Side-chain substitutions in a minibinder against a TetR family protein

An arginine projecting from a helix, one turn away from a glutamate, marked the site examined on the target, a bacterial TetR family regulatory protein from Hyphomicrobiales. The binder was an 80-residue minibinder that faced this site with its first and third helices. All structures and binding effects described here were computed, and none was measured.

Target sequence: MLVEAATRCLARGGITALTTDNIRKEAKVSIGLVAHHFSGKDEILSEVYQVSLYDDVHSQILEASKSRADASSNPEQRLCALIEAQFSEKHFSRDNLHIWLSLWGEIDKNEALRSQHRQLWRAYREALQMDIAALAVERGLEVKSEQLAINFIALFDGLWLEWCLDPSALSREDAVEGCYSILESQLGSLSRTTPSPVQETIHNL

Starting binder: MSLETFELKYRFRQAQFDLKKDYLAPGATPEERAQALADFKQEYKDIVAELKEVGASEKDLADVKEDHDFAVKYVKMRYR

Here is the predicted structure of the unmutated complex.
């Protein structure tokens, strides 16, 4: 409840909008209740990260990991599903990026936030690297799977940021192509599930 | 990293979610919170033992310890 209100404040107006008064108004509660729940701004940020970002992204990684135990899935399918999840309307949006940017800007001065971020990126990188390694083995390829996972994550974040800052210079489709291309350059073709050009053209008209 | 190590680290991430859910559950009693923490600490001990058995690196063990220490600190700080 209060954490969800704080998250909406961040999505709407970034770090400057994250105030006790704005959270109170957003949640429709007394300022005393907000002060009772949070002892300061660092605690608000840590709880928003944990509840709104860490747990959501960790569920994506956990879902991919469950698929590894399922005999009906394979590493190619898991890699493509992970890419498509990153480009879902829930995740690939200005509001979600604004929340992430606000928290990334606070990492150096907030020990809890730094620890939470380290944990999340480690989990994400490890899951991705395991699927990369599994596909490379299936295809008889030698791939530096940890480095490719690191590079993929950096590329996605950079493409997401550039799209948000200037969508006329980098389209969503350009970003999707970039993410598939960096993997395909080392792993070979992936069975993509990106939206068809016909459907995207109709939508944009 | 081996598949066995990855799966043990994944299992421990599930334990961290379970701790947060149970410890911070609305209406949880002091006994229920103590049990959630005890279950989590026992799972941590089991995971560390299994990680050592499969030859997990010192870095993997340190990472799991860091995650454990943070999860405990987090739920105690958030409970009021």
């Amino acid at each position: 409840m209060l954490v969800e209100a704080a998250t909406r404040c961040l999505a709407r107006g970034g770090i400057t909008a994250l105030t006790t008064d704005n959270i109170r108004k957003e949640a429709k509660v007394s300022i005393g209740l907000v002060a009772h729940h949070f002892s300061g701004k660092d605690e608000i940020l840590s709880e928003v990260y944990q509840v709104s970002l860490y747990d959501d992204v960790h569920s994506q990684i956990l879902e991919a990991s469950k698929s590894r135990a399922d005999a009906s899935s394979n590493p190619e399918q898991r890699l493509c599903a992970l890419i498509e999840a990153q480009f879902s309307e829930k995740h690939f949006s200005r509001d979600n990026l604004h929340i992430w940017l606000s928290l990334w800007g606070e990492i150096d001065k907030n020990e809890a936030l730094r620890s939470q971020h380290r944990q999340l990126w480690r989990a994400y990188r490890e899951a991705l690297q395991m699927d990369i390694a599994a596909l490379a083995v299936e295809r008889g390829l030698e791939v530096k799977s940890e480095q490719l996972a690191i590079n993929f994550i950096a590329l996605f974040d950079g493409l997401w940021l550039e799209w948000c800052l200037d969508p006329s210079a980098l389209s969503r489709e350009d970003a999707v192509e970039g993410c598939y291309s960096i993997l395909e350059s080392q792993l070979g073709s992936l069975s993509r599930t990106t939206p068809s050009p016909v459907q995207e053209t109709i939508h944009n008209l | 990293m081996s598949l066995e190590t990855f799966e043990l680290k994944y299992r421990f991430r599930q334990a961290q979610f379970d701790l947060k859910k149970d410890y911070l559950a609305p209406g949880a009693t002091p006994e229920e919170r103590a049990q959630a923490l005890a279950d989590f600490k026992q799972e941590y001990k089991d995971i560390v033992a299994e990680l050592k058995e499969v030859g997990a690196s010192e870095k993997d063990l340190a990472d799991v310890k860091e995650d454990h220490d943070f999860a405990v600190k987090y739920v105690k700080m958030r409970y009021r």

Each variant was made from the incumbent, the best design up to that point, and compared with it. Mutations were carried forward only when a variant displaced the incumbent.

K9Q/Q14N altered the binder's first helix, where Lys9 formed a salt bridge with target Glu126 and Gln14 rested against target Leu62. The variant was far inferior by the score. Gln9 only grazed Glu126, and Asn14 made no lasting contact. The lost charge pair probably contributed, although the two mutations were not separated.

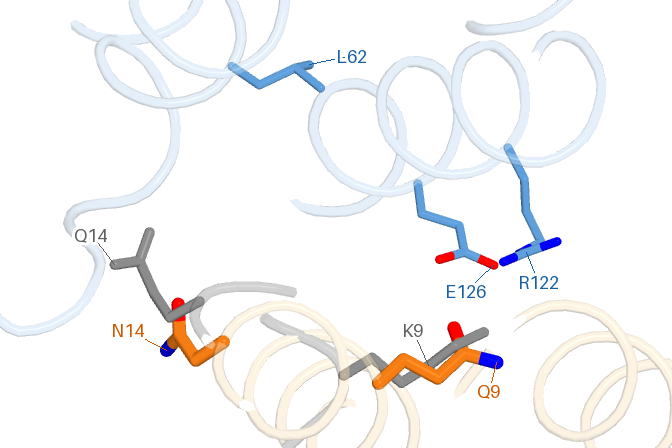
K9Q/Q14N near target Leu62, Arg122 and Glu126, with old side chains gray, new ones orange and target residues blue. Each close-up shows one of several predicted models, with close polar atoms joined by dashes; the text goes by what most predictions agree on, which may be fewer bonds.

Y74L replaced a third-helix tyrosine that lay against target Gln50. The result was a poorer predicted binder. Leu74 still met Gln50, so the contacts alone did not explain the decline.

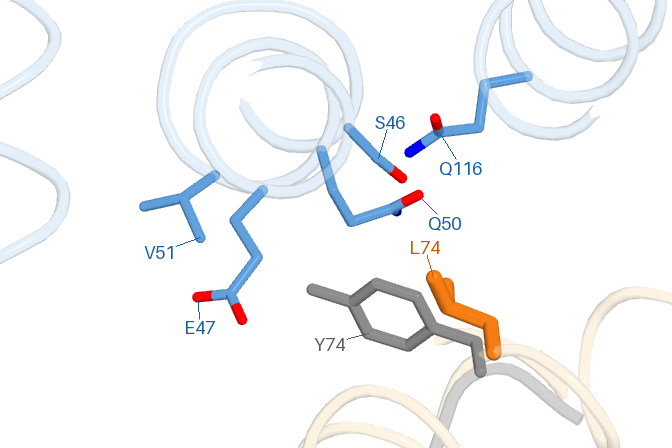
Y74L beside target Glu47, Gln50 and Val51.

In R13D/D67A, the binder gave up Arg13, which touched target His58 and Ala123 and paired with Glu126, and Asp67, which touched target Gln119 and paired with Arg122. This combination underperformed in silico. Asp13 hydrogen-bonded to His58, while Ala67 scarcely reached Gln119. The new hydrogen bond apparently could not make up for the lost salt bridges.

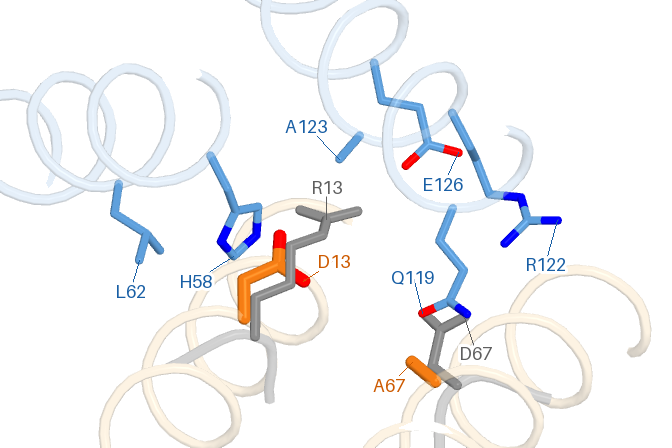
R13D/D67A with target His58, Gln119, Arg122 and Glu126.

D63Y changed a third-helix aspartate that formed a salt bridge with target Arg122 but also lay near the like charge of target Glu126. By the score, the variant was inferior. Tyr63 leaned on Arg122 without pairing with its charge, suggesting that the attraction had been worth more than relief from the repulsion.

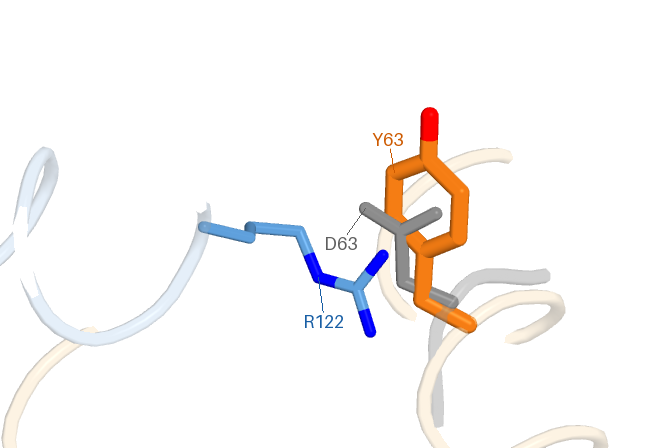
D63Y next to target Arg122.

K9G removed the binder side chain that bridged from position 9 to target Glu126. It gave a poorer predicted binder. Gly9 had no stable contact, and binder Glu66 also lost its bridge to target Arg122. The missing charge was a likely cause, perhaps compounded by glycine's tendency to destabilize helices.

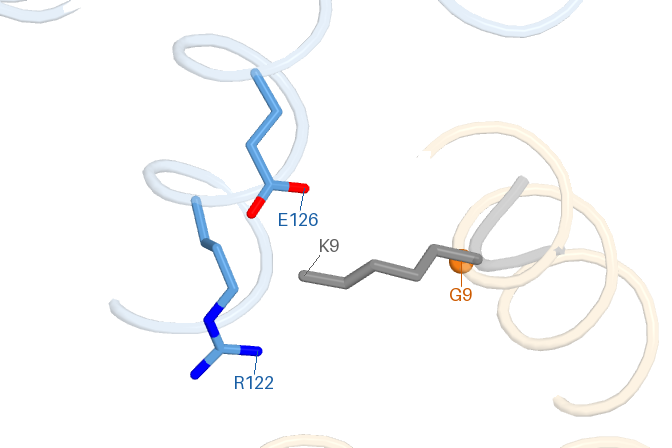
K9G with target Arg122 and Glu126.

Farther along the first helix, K20Y exchanged a lysine that contacted target Gln50 and paired with Asp55. The variant underperformed the incumbent in silico. Tyr20 hydrogen-bonded to target Tyr54 and lay against it and His58, and the whole binder shifted, taking its Phe6 off target Glu126 and Ala127. Either the shift or the lost salt bridge may have outweighed the new aromatic contacts.

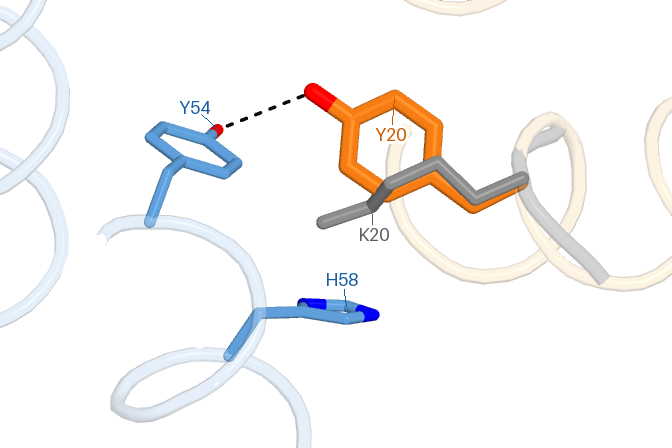
K20Y near target Tyr54 and His58, with the old binder laid onto the new pose.

D67E lengthened the binder aspartate that touched target Gln119 and paired with Arg122. This variant was superior by the score and became the incumbent. Glu67 kept both interactions, and neighboring Glu66 gained a hydrogen bond to target Ser115, although the binder's Lys9 and Arg13 now lay near the like charge of Arg122. The extra methylene plausibly let the carboxylate meet the arginine in a more comfortable geometry.

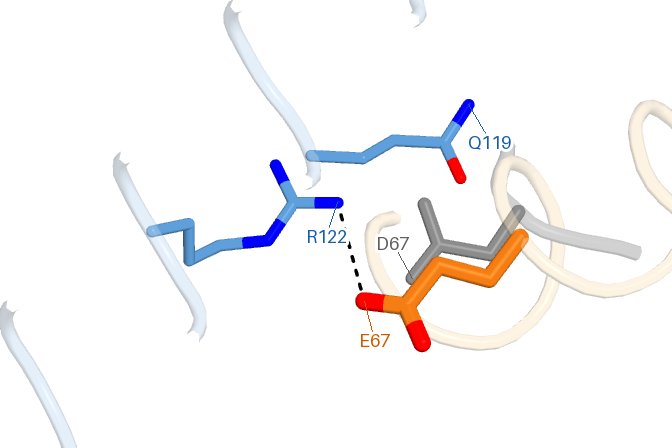
D67E beside target Gln119 and Arg122.

On the D67E background, D63I replaced the binder aspartate lying between target Arg122 and Glu126. A far poorer predicted binder resulted. Ile63 remained against Arg122 without a salt bridge, and the hydrogen bond from binder Glu66 to target Ser115 disappeared. As with tyrosine, bulk seemed no substitute for negative charge.

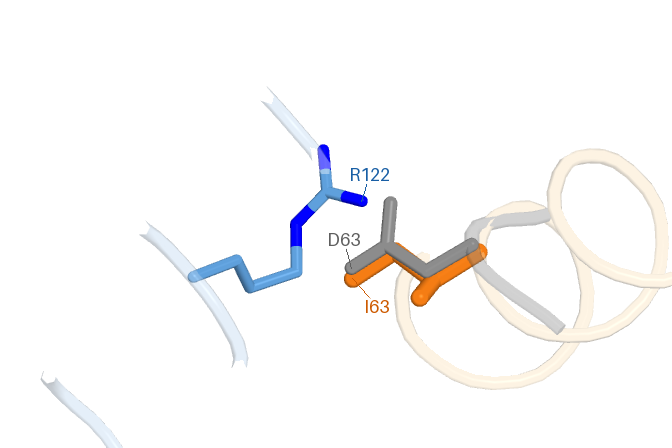
D63I next to target Arg122.

R13S shortened the binder arginine that contacted target His58 and Ala123 and bridged to Glu126, close to Arg122. In silico, it underperformed. Ser13 merely brushed target His58 and Leu62, which suggested that arginine's reach and charge pairing repaid any repulsion from Arg122.

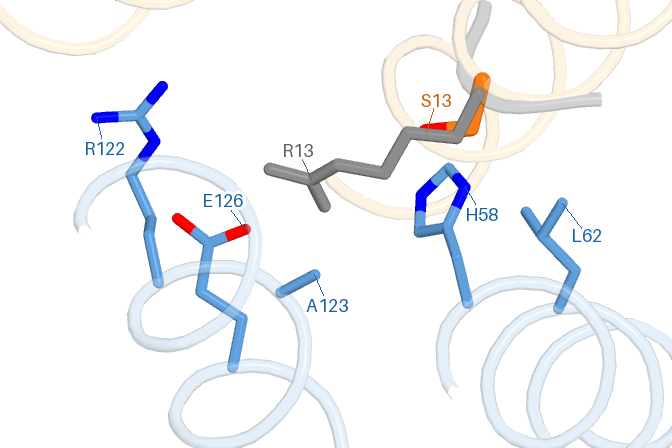
R13S among target His58, Leu62, Ala123 and Glu126.

K9G was then applied to the D67E incumbent, whose Lys9 paired with target Glu126 while lying near Arg122. The variant was far inferior by the score. Gly9 again held no steady contact. Although the binder's Asp60 and Asp63 were no longer close to Glu126, that relief evidently did not offset the loss of the lysine.

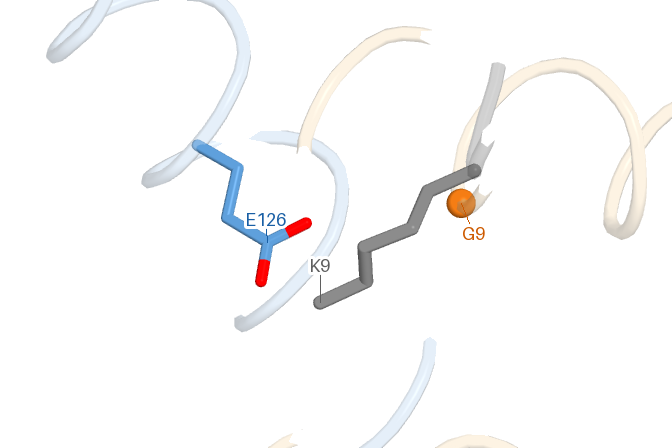
K9G with target Glu126.

Q16D/F17H changed binder Gln16, which lightly touched target Tyr54, His58 and Gln119, and binder Phe17, which rested on target Leu62. Predicted binding was essentially unchanged, and the incumbent stayed. His17 kept the Leu62 contact and Asp16 grazed Tyr54. Some contacts elsewhere lapsed, including the bridge from binder Lys20 to target Asp55, so this region appeared fairly tolerant.

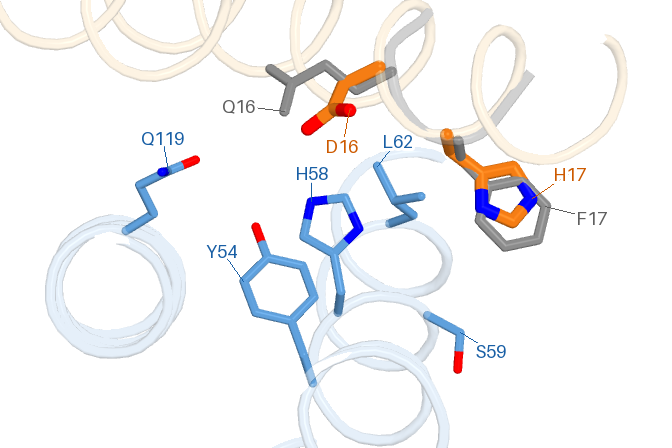
Q16D/F17H near target Tyr54, His58, Leu62 and Gln119.

E7D/M77R involved binder Glu7, in marginal contact with target Arg68, and binder Met77, which lay against target Glu43 and Glu47. The variant was level with the incumbent by the score and was not retained. Asp7 formed a salt bridge with Arg68, and Arg77 with Glu43. Such peripheral charge pairs may have returned little more than the cost of shedding their water.

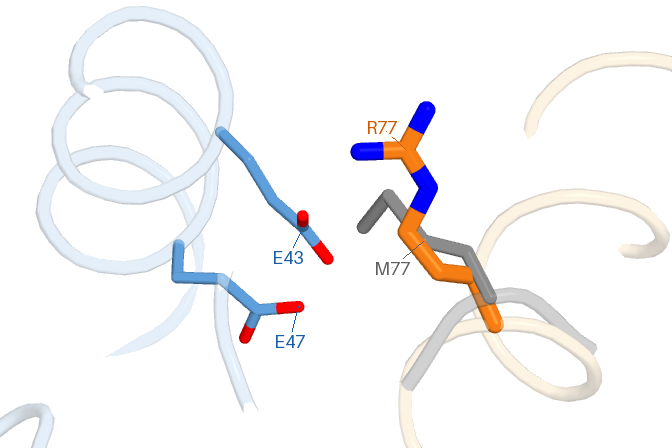
M77R beside target Glu43 and Glu47.

Y10M/I47V replaced binder Tyr10, then against target Ile61, Ser65 and Ala127, and Ile47 in the binder's second helix, which had no steady target contact. The pair outperformed the incumbent in silico and was carried forward. Met10 settled against target Ile61, Leu62 and Ser65, binder Met1 gained contact with target Met130, and Val47 remained outside the interface. Flexible methionine may have fitted this largely nonpolar patch better than a rigid ring, though an effect of Val47 on the fold could not be excluded.

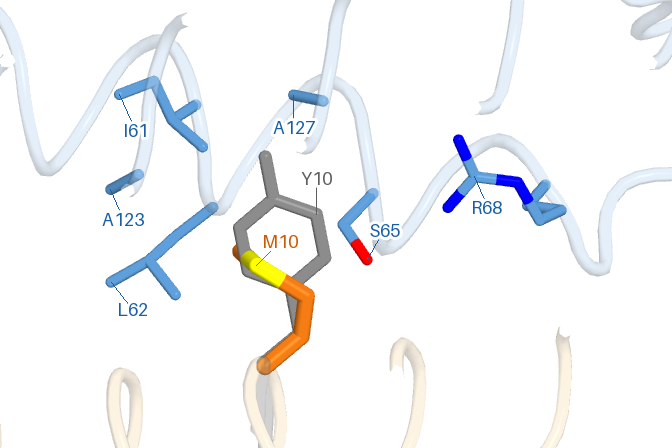
Y10M among target Ile61, Leu62, Ser65 and Ala127.

K9R/R13L altered both binder residues that paired with target Glu126, of which Arg13 also touched target Ala123. This was a much poorer predicted binder. Arg9 preserved its salt bridge but approached target Arg122, while Leu13 lay against target His58 and Leu62. Loss of the bridge from position 13 was a likely cause, consistent with the aspartate and serine variants, but repulsion at Arg9 may have added to it.

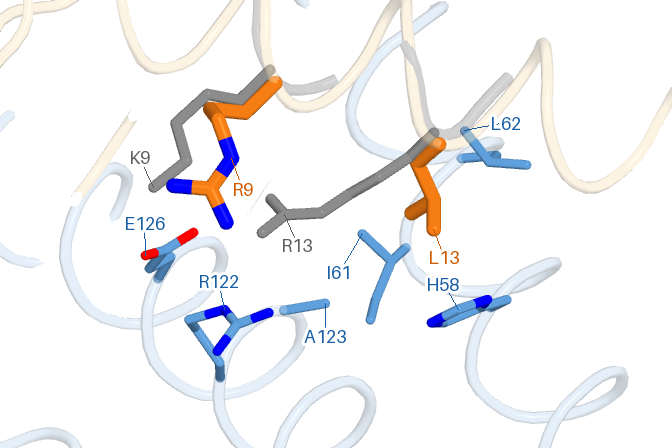
K9R/R13L with target His58, Leu62, Arg122 and Glu126.

S2A/F70M changed binder Ser2, which skimmed target Met130, and binder Phe70, which sat against target Ala112 and Gln116. The variant proved inferior by the score. Ala2 remained marginal, Met70 contacted target Gln116 and Gln119 but left Ala112, and binder Met1 lost its contact with Met130. The flat ring perhaps covered this helical surface better, although neither mutation was tested alone.

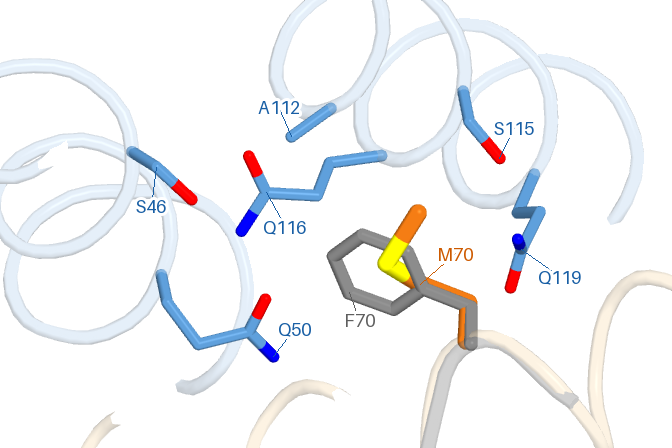
F70M near target Ala112, Gln116 and Gln119.

The best design overall carried Y10M/I47V/D67E. It was far superior to the starting binder by the score, and its interface was predicted with confidence.

Final binder: MSLETFELKMRFRQAQFDLKKDYLAPGATPEERAQALADFKQEYKDVVAELKEVGASEKDLADVKEEHDFAVKYVKMRYR

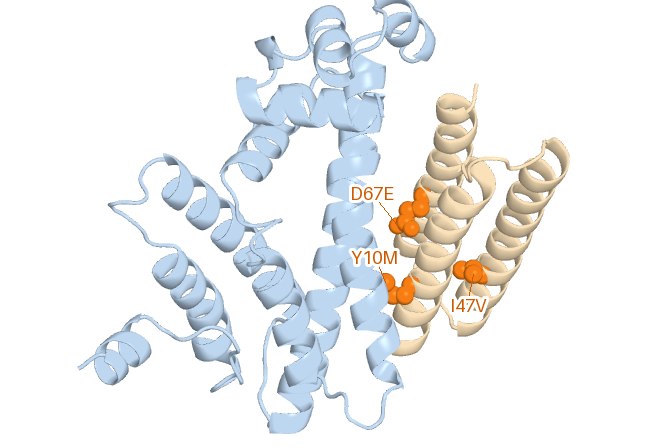
The final complex, with the target pale blue, the binder pale orange and the Y10M/I47V/D67E side chains as orange spheres.

Taken together, the predictions favored a binder that answered the target's neighboring Arg122 and Glu126 with opposite charges. On the binder, this meant Lys9 and Arg13 reaching Glu126, and acidic residues at positions 63 and 67 meeting Arg122, with glutamate preferred to aspartate at 67. Around this center, the favored binder had methionine at position 10 against target Ile61 and Leu62 (tested only alongside Val47), lysine rather than tyrosine at 20, and aromatic rings at 74 and, less certainly, 70. Extra salt bridges at the edges brought no predicted gain. The changes to avoid were those that traded a central charge pair for a short, neutral or hydrophobic side chain, even when doing so relieved a nearby repulsion.